# Substitutions in a minibinder against toxin RelE3

The target is toxin RelE3 from Methanomicrobia.

Target sequence: MYSILYSPGARRDLQKLPIDVAKRIVTAIREIQDDPKAHAKKLKGSPKSPLYSLRIGEYRVIMSIDGDKLIIFVIEVGHRSVIYRKS

Starting binder sequence: MSLLERFYSEADELTNYVLGRPGLSKKLKKEVKKSVKKVLKLEKKGKYDEAVEEASDLFDYVRKNAGGDSEAGANALFLEHSAENVKIEAESQ

Here is the predicted structure of the unmutated complex.
């Protein structure tokens, strides 16, 4: 089972959301904790550090997933219309 | 930083935020201080399930009593999650 960590930016992102929204997002990340790569969309980018996207309603979570250390590192959380990531 | 060090940091972050926030009630500040201390004590005793449960109860209390302060709520969620991380690590050994 993966451990879930939050970057300083992701912490600030969640701190600004209504608490029920933040709870829903955190809960959704917990629900994929056993196999996050099976449930998150891999984004195009650097081959060394692939990023993943998870959509929760109107929100999107950007994370890295380290299968060796079993760590989900949440990088960014935001409204889907605001977060842009090139695939 | 280890998962245990992160757990202590999250406990400090929640406590410092709530105690330093002028708009939050004295009752909430007292309960957060008490509940965080209990979470830490349970973790030190290796009662990881109970520590997670106490952190979850603390989040519910903060959500209901912090007058919509979203940062207080988020910080309580981070403490709960860090307690879960410590539990997961302990169970994997």
């Amino acid at each position: 089972m993966y451990s879930i960590l939050y970057s300083p930016g992701a912490r600030r992102d969640l701190q600004k959301l209504p608490i029920d929204v933040a709870k829903r997002i955190v809960t959704a990340i917990r629900e994929i904790q056993d196999d996050p790569k099976a449930h998150a969309k891999k984004l195009k980018g650097s081959p060394k550090s692939p990023l993943y996207s998870l959509r929760i309603g109107e929100y999107r979570v950007i994370m890295s997933i380290d299968g060796d250390k079993l760590i989900i590192f949440v990088i960014e959380v935001g409204h889907r219309s605001v977060i842009y990531r090139k695939s | 930083m280890s998962l245990l060090e992160r757990f202590y940091s999250e406990a400090d972050e929640l406590t410092n935020y709530v105690l330093g926030r002028p708009g939050l009630s004295k009752k909430l500040k007292k309960e957060v201080k008490k509940s965080v201390k209990k979470v830490l004590k349970l973790e030190k005793k290796g009662k990881y399930d109970e520590a997670v449960e106490e952190a979850s109860d603390l989040f519910d209390y903060v959500r209901k009593n912090a007058g919509g302060d979203s940062e207080a709520g988020a910080n309580a969620l981070f403490l709960e999650h860090s307690a879960e991380n410590v539990k997961i690590e302990a169970e994997s050994q």

Every structure and outcome described here is a computational prediction, not a measurement.

## 1. Glu80 to Leu

Glu80, on the binder's fourth helix, forms a salt bridge with target Arg30. Replacing it with leucine is predicted to be strongly deleterious relative to the starting design. The mutant cannot be placed reliably on the target, perhaps because leucine gives up the charge pairing without supplying a useful contact in its place.

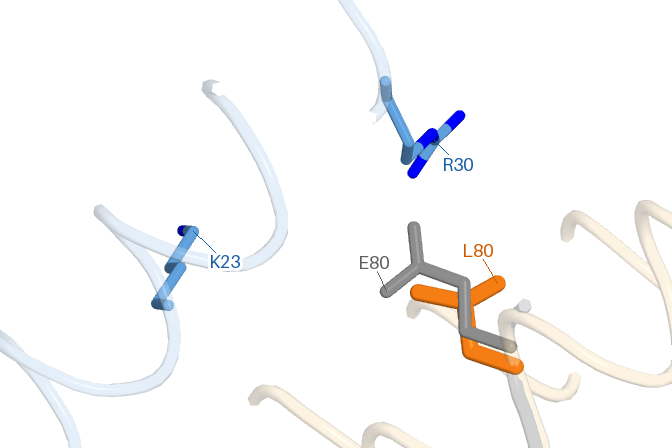
Glu80 to Leu near target Lys23 and Arg30, with the old side chain in gray, the new one in orange and target residues in blue. These views use one predicted model apiece and draw its polar contacts as dashes; the text follows the consensus of the predictions, so the two can differ.

## 2. Gly73 to Met

Gly73, also on helix 4, only grazes target Ile19. Methionine here is predicted to be highly deleterious, and no convincing complex forms. A long side chain may not fit where the helix approaches the target in the original binding mode.

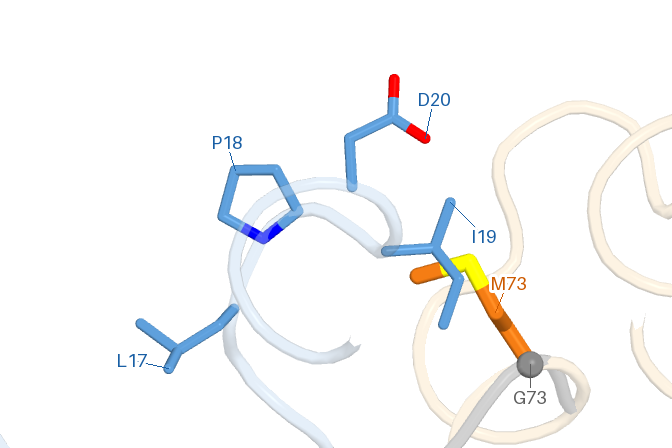
Gly73 to Met, overlaid on the earlier pose beside target Leu17, Pro18, Ile19 and Asp20.

## 3. Arg6 to Lys and Phe59 to Leu

Arg6 on helix 1 rests against target Leu5, while Phe59 on helix 3 covers target Ile19 and Lys23. Changing them to lysine and leucine is predicted to be severely deleterious, leaving the binding mode uncertain. Both replacements are smaller and may loosen the packing, but their effects cannot be separated.

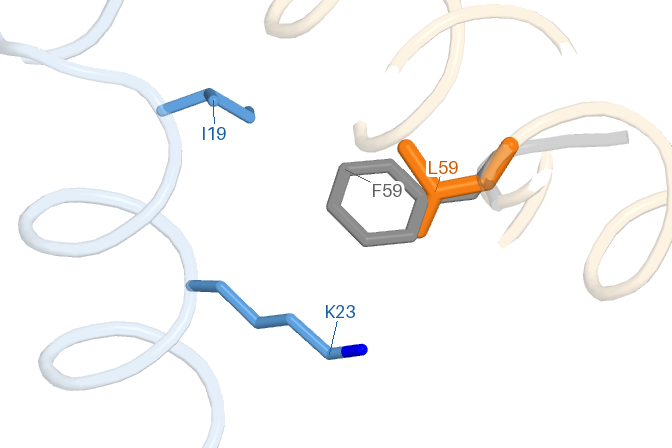
Phe59 to Leu, with target Ile19 and Lys23.

## 4. Gly73 to Tyr and Glu80 to Tyr

Tyrosines replace Gly73, which brushes target Ile19, and Glu80, which pairs with target Arg30. The combination is predicted to be deleterious, so the starting sequence remains the best design so far.

The binder adopts a different pose. Tyr73 hydrogen-bonds to target Asp66 and lies against target Lys69 and Phe73, while Tyr80 meets target Lys48. The added bulk may disfavor the original fit, and the new contacts apparently do not compensate.

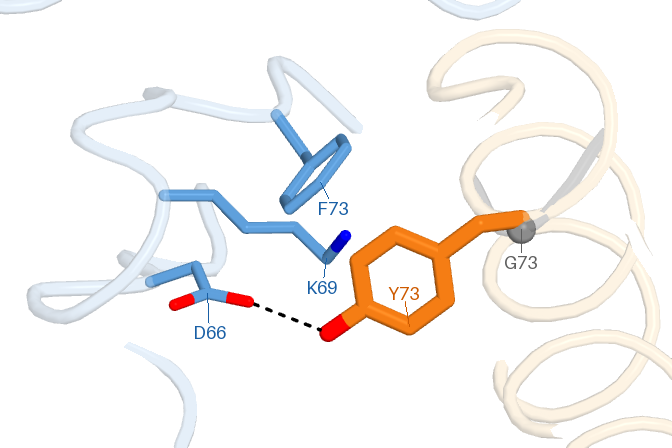
Gly73 to Tyr, with the old binder overlaid on the new pose near target Asp66, Lys69 and Phe73.

## 5. His81 to Trp

His81 on helix 4 sits among target Ile4, Tyr6, Val26 and Arg30, hydrogen-bonding to the tyrosine and the arginine. A large deleterious effect is predicted when it becomes tryptophan. No dependable pose emerges, and the double ring is probably too big for this enclosed site.

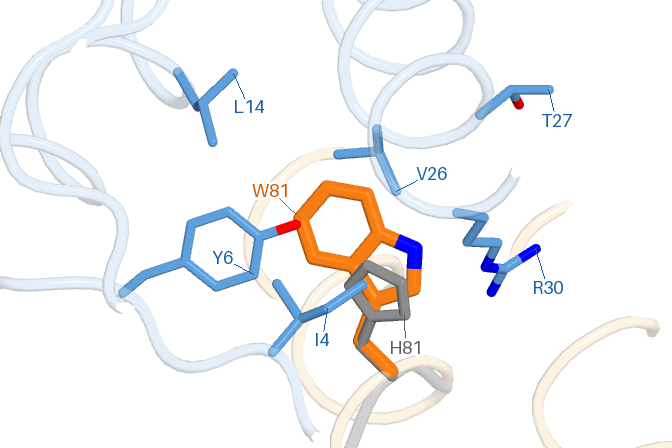
His81 to Trp, superimposed on the earlier pose among target Ile4, Tyr6, Leu14, Val26, Thr27 and Arg30.

## 6. Arg6 to Tyr and Glu71 to Arg

This mutant puts tyrosine in place of Arg6, which touches target Leu5, and arginine in place of Glu71, which leans on target Gln15 from helix 4. The pair is predicted to be beneficial, and both substitutions are carried forward.

Each new side chain keeps its predecessor's partner, and binder Glu80 gains a salt bridge to target Lys23. An aromatic ring may cover the nonpolar target Leu5 better than arginine does, although this mutant does not isolate either change.

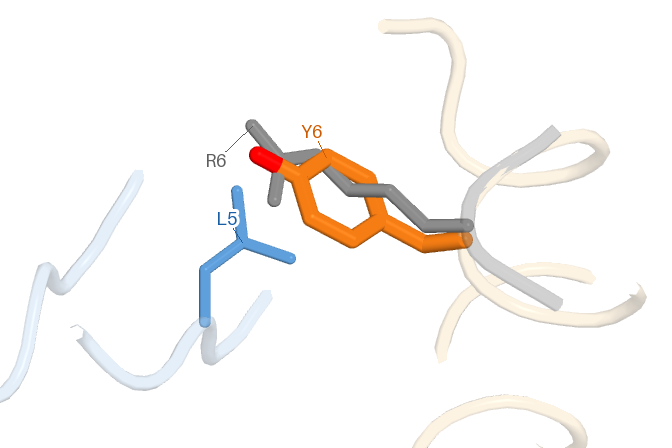
Arg6 to Tyr, beside target Leu5.

## 7. Leu3 to Tyr

In the best design so far, Leu3 on helix 1 contacts target Ser3 and Leu5. Its replacement by tyrosine is predicted to be deleterious and is not kept.

Tyr3 retains both contacts and adds a hydrogen bond to target Ser3. Elsewhere, binder Phe78 loses touch with target Gln15, and binder His81 with target Val26. His81 also trades its hydrogen bond to target Tyr6 for simple packing and bonds to the backbone of target Ile4. The local gain may come at the cost of how helix 4 is seated.

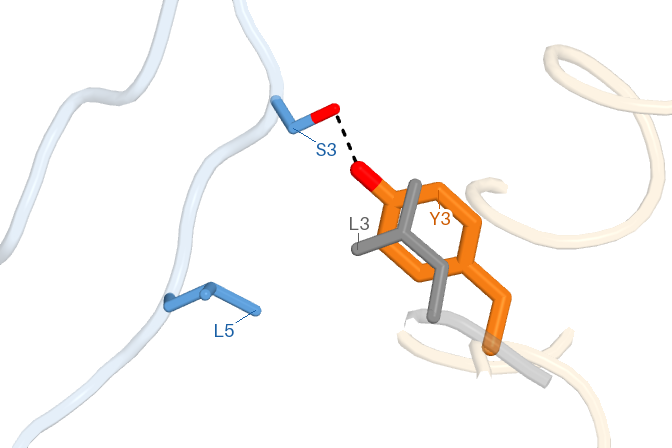
Leu3 to Tyr, with target Ser3 and Leu5.

## 8. Ala66 to Ser

Ala66 lies in the loop before helix 4 and has no consistent contact with the target. Serine at this position is predicted to be beneficial, making this mutant the best design so far.

Ser66 only skims target Ile19. Binder Leu77 loses its contact with target Val26, and the salt bridge from Glu80 to target Lys23 disappears. These changes do not explain the gain, though a small polar residue might suit the loop.

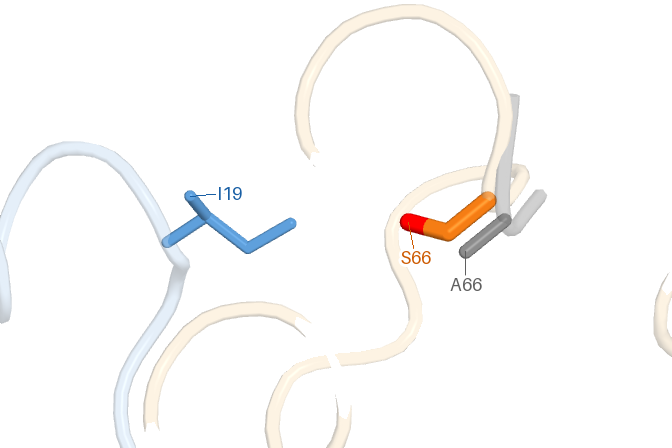
Ala66 to Ser, near target Ile19.

## 9. His81 to Gln

Glutamine replaces His81, which at this stage touches target Ile4, Val26 and Arg30 and hydrogen-bonds to target Tyr6. The substitution is predicted to be strongly beneficial and joins Tyr6, Ser66 and Arg71 in the best design so far.

Gln81 stays against target Ile4 and Arg30 but gives up the other contacts, so added interactions do not account for the result. A slimmer, more flexible polar side chain may settle into this space more easily than a ring, which would also fit the tryptophan result.

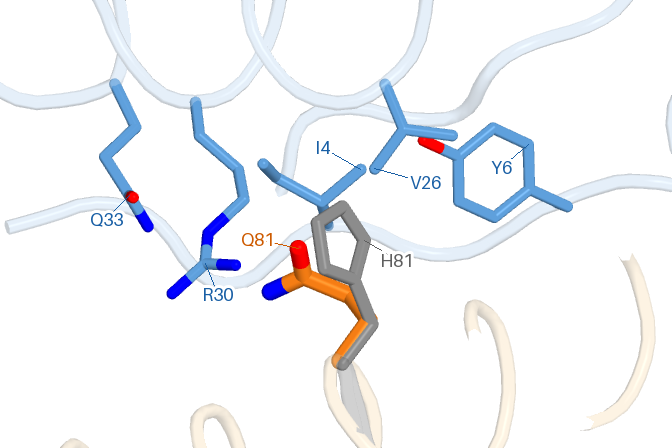
His81 to Gln, surrounded by target Ile4, Tyr6, Val26, Arg30 and Gln33.

## 10. Glu10 to Leu and Leu77 to Trp

Glu10 on helix 1 makes a salt bridge with target Arg11, and Leu77 on helix 4 nestles against target Ala22 and Lys23. Introducing leucine and tryptophan, respectively, is predicted to be highly deleterious. The binder has no well-defined position on the target. Removing the arginine's polar partner could be responsible, as could crowding the target helix with tryptophan.

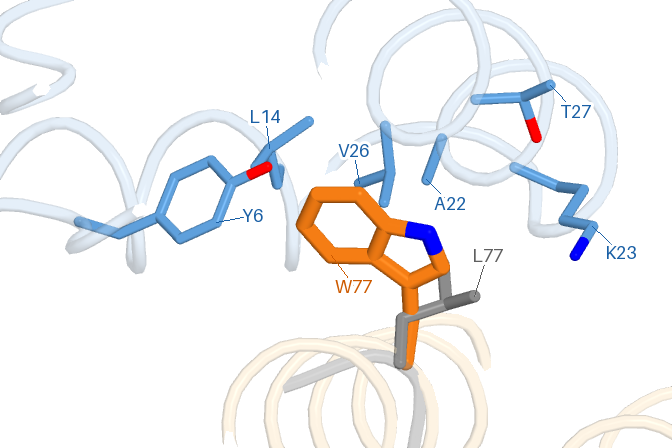
Leu77 to Trp, overlaid on the earlier pose with target Tyr6, Leu14, Ala22, Lys23, Val26 and Thr27.

## 11. Asn85 to Trp

From helix 4, Asn85 touches target Ser3 and hydrogen-bonds to the backbone of target Ile4. Tryptophan in its place is predicted to be severely deleterious and yields no trustworthy complex. A small amide is well suited to bonding with an exposed strand backbone, and a bulky ring probably cannot reproduce that geometry.

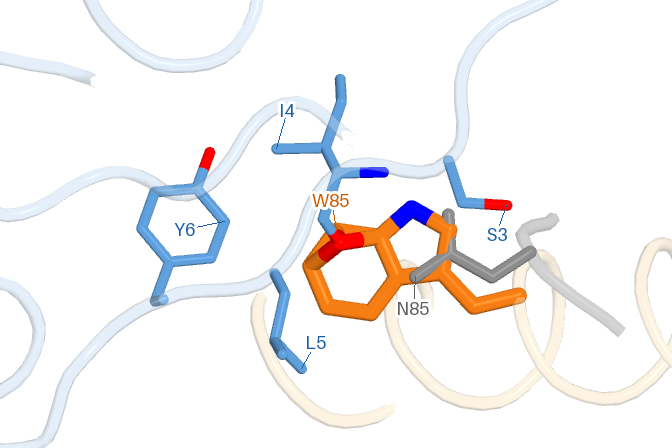
Asn85 to Trp, alongside target Ser3, Ile4, Leu5 and Tyr6.

## 12. Arg63 to Phe

Arg63 on helix 3 lies against target Ile19. Exchanging it for phenylalanine is predicted to be neutral, and arginine stays. Phe63 meets the same isoleucine, which suggests that the contact depends on nonpolar surface, offered by either side chain, more than on charge.

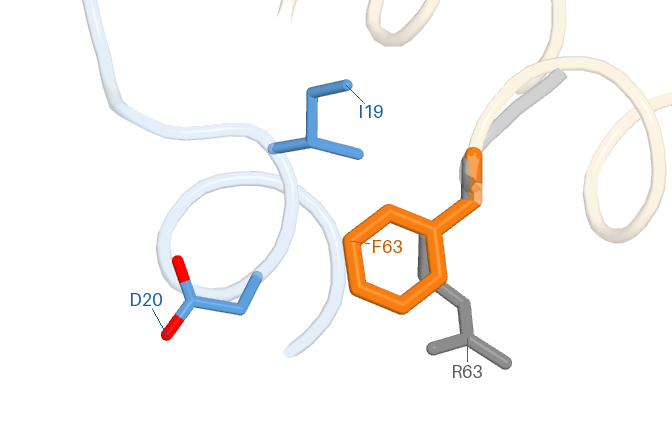
Arg63 to Phe, next to target Ile19 and Asp20.

## 13. Arg71 to Glu and Glu80 to Trp

Arg71, which touches target Gln15, returns to glutamate, while tryptophan replaces Glu80 opposite target Arg30. Together the substitutions are predicted to be neutral, and neither is adopted.

Glu71 still contacts target Gln15, Trp80 rests on target Lys23, and binder Leu3 picks up a contact with target Ser3. The broad ring lying along the lysine may offset the lost salt bridge in a way leucine could not, although the surrounding binder sequence also differs from that of mutant 1.

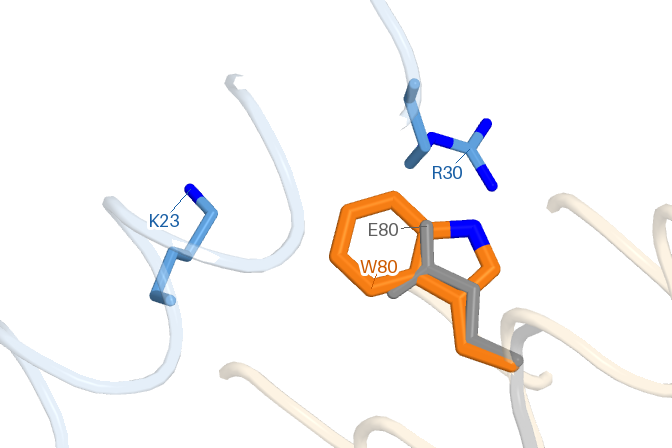
Glu80 to Trp, with target Lys23 and Arg30.

## 14. Glu10 to Lys and Glu80 to Arg

Glu10 and Glu80 pair with target Arg11 and Arg30, respectively. Reversing both charges is predicted to be strongly deleterious. No reliable binding mode is found, most likely because positive side chains now face the target's arginines, though the share of each substitution is unknown.

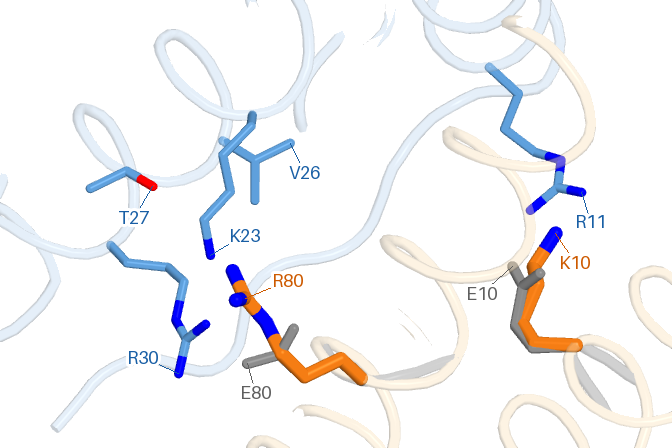
Glu80 to Arg and Glu10 to Lys, superimposed on the earlier pose with target Arg11, Lys23, Val26, Thr27 and Arg30.

## 15. Leu77 to Lys and Asn85 to Asp

Lysine replaces Leu77, which contacts target Ala22 and Lys23, and aspartate replaces Asn85, which meets target Ser3 and the backbone of target Ile4. The prediction is a highly deleterious effect, with the binder's placement unresolved.

Either change could be the cause. Lysine brings a positive charge into a nonpolar contact beside target Lys23, and aspartate lacks the amide group that lets asparagine donate a hydrogen bond.

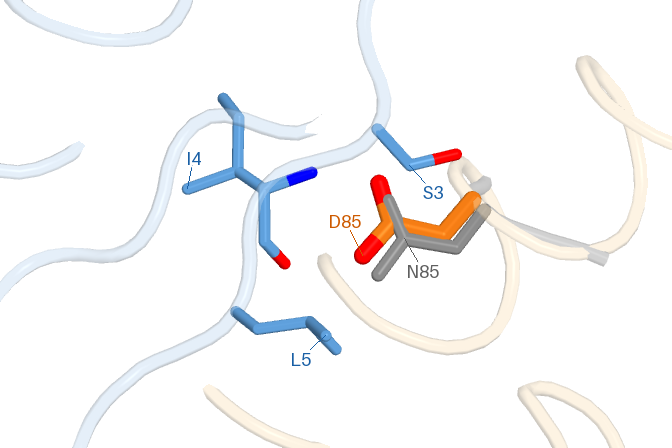
Asn85 to Asp, overlaid on the earlier pose beside target Ser3, Ile4 and Leu5.

## 16. Asp69 to Asn and Arg71 to Glu

Loop residue Asp69, in marginal contact with target Ile19, becomes asparagine, and Arg71, against target Gln15, becomes glutamate. This mutant is predicted to be neutral, leaving the best design so far unchanged.

Both contacts persist. Glutamate is again tolerated at position 71, hinting that binder Tyr6 matters more to the gain in mutant 6, but neither change is ever tested alone.

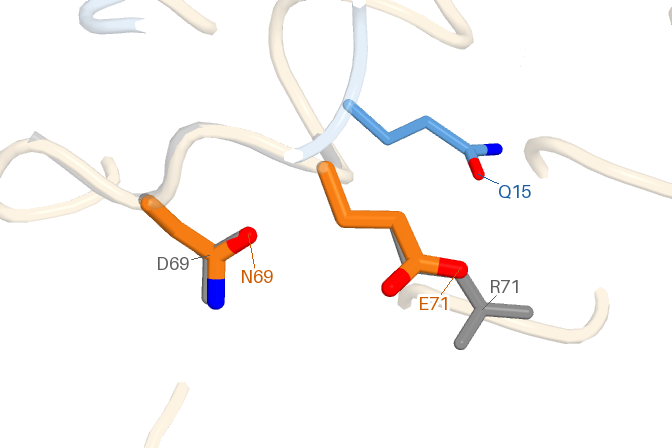
Arg71 to Glu and Asp69 to Asn, with target Gln15.

## 17. Glu10 to Asn

Asparagine takes the place of Glu10, the salt-bridge partner of target Arg11. The effect is predicted to be neutral, so glutamate is retained.

Asn10 hydrogen-bonds to the same arginine. Binder Tyr6 adds hydrogen bonds to target Arg11 and the backbone of target Tyr6, while binder Leu3 reaches target Ser3. These interactions plausibly make up for the missing charge.

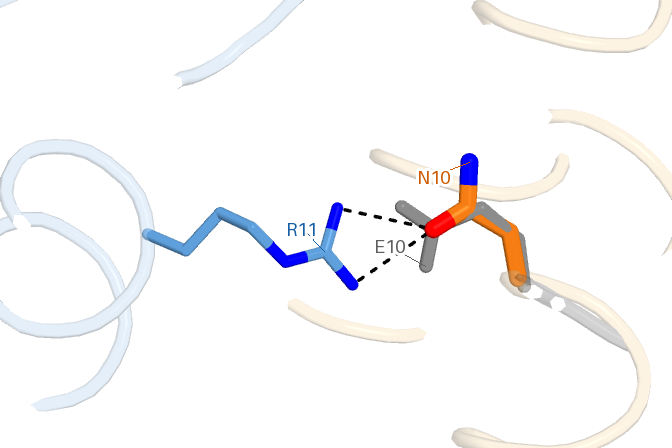
Glu10 to Asn, facing target Arg11.

## The best design and what the predictions favor

The best design overall is mutant 9, which carries Arg6 to Tyr, Ala66 to Ser, Glu71 to Arg and His81 to Gln. Together these are predicted to be strongly beneficial relative to the start, and the interface is modelled with confidence.

Final binder sequence: MSLLEYFYSEADELTNYVLGRPGLSKKLKKEVKKSVKKVLKLEKKGKYDEAVEEASDLFDYVRKNSGGDSRAGANALFLEQSAENVKIEAESQ

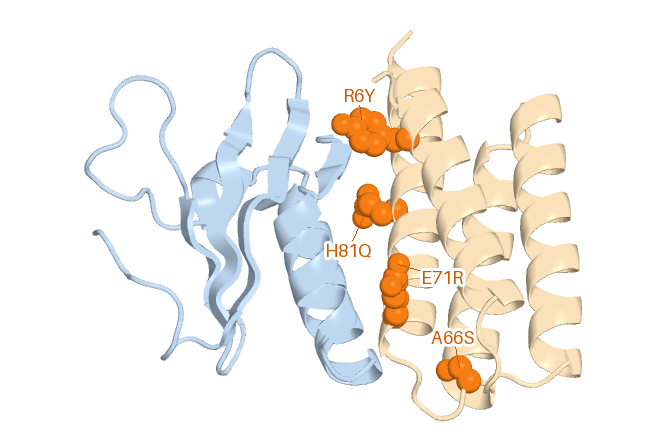
The final complex, with the target in pale blue, the binder in pale orange and side chains that differ from the start as orange spheres.

Binder helix 4 carries most of the modelled interface. Its Phe78 lies among target Tyr6, Arg11, Leu14 and Gln15. Binder Ser70, Ala74 and Asn75 gather around target Gln15, Glu84 pairs with target Arg30, and Ile88 touches target Met1. None of these binder positions is varied, so their preferences remain untested.

Along the same helix, the predictions favor a slim polar glutamine at 81, a backbone-bonding asparagine at 85 and glycine at 73. They disfavor tryptophan at 81 or 85 and a large side chain at 73. Tyr6, Phe59 and Leu77 supply the binder's favored aromatic and nonpolar packing, though that evidence comes from paired substitutions. Leucine is preferred to tyrosine at 3 and serine to alanine at 66, while 63, 69 and 71 tolerate the changes tried.

Opposite target Arg11 and Arg30, the predictions favor glutamates at binder positions 10 and 80, but appear to accept replacements that make their own contacts in the same pose, such as Asn10 or Trp80. They argue against leucine at 80 and against making both positions positive.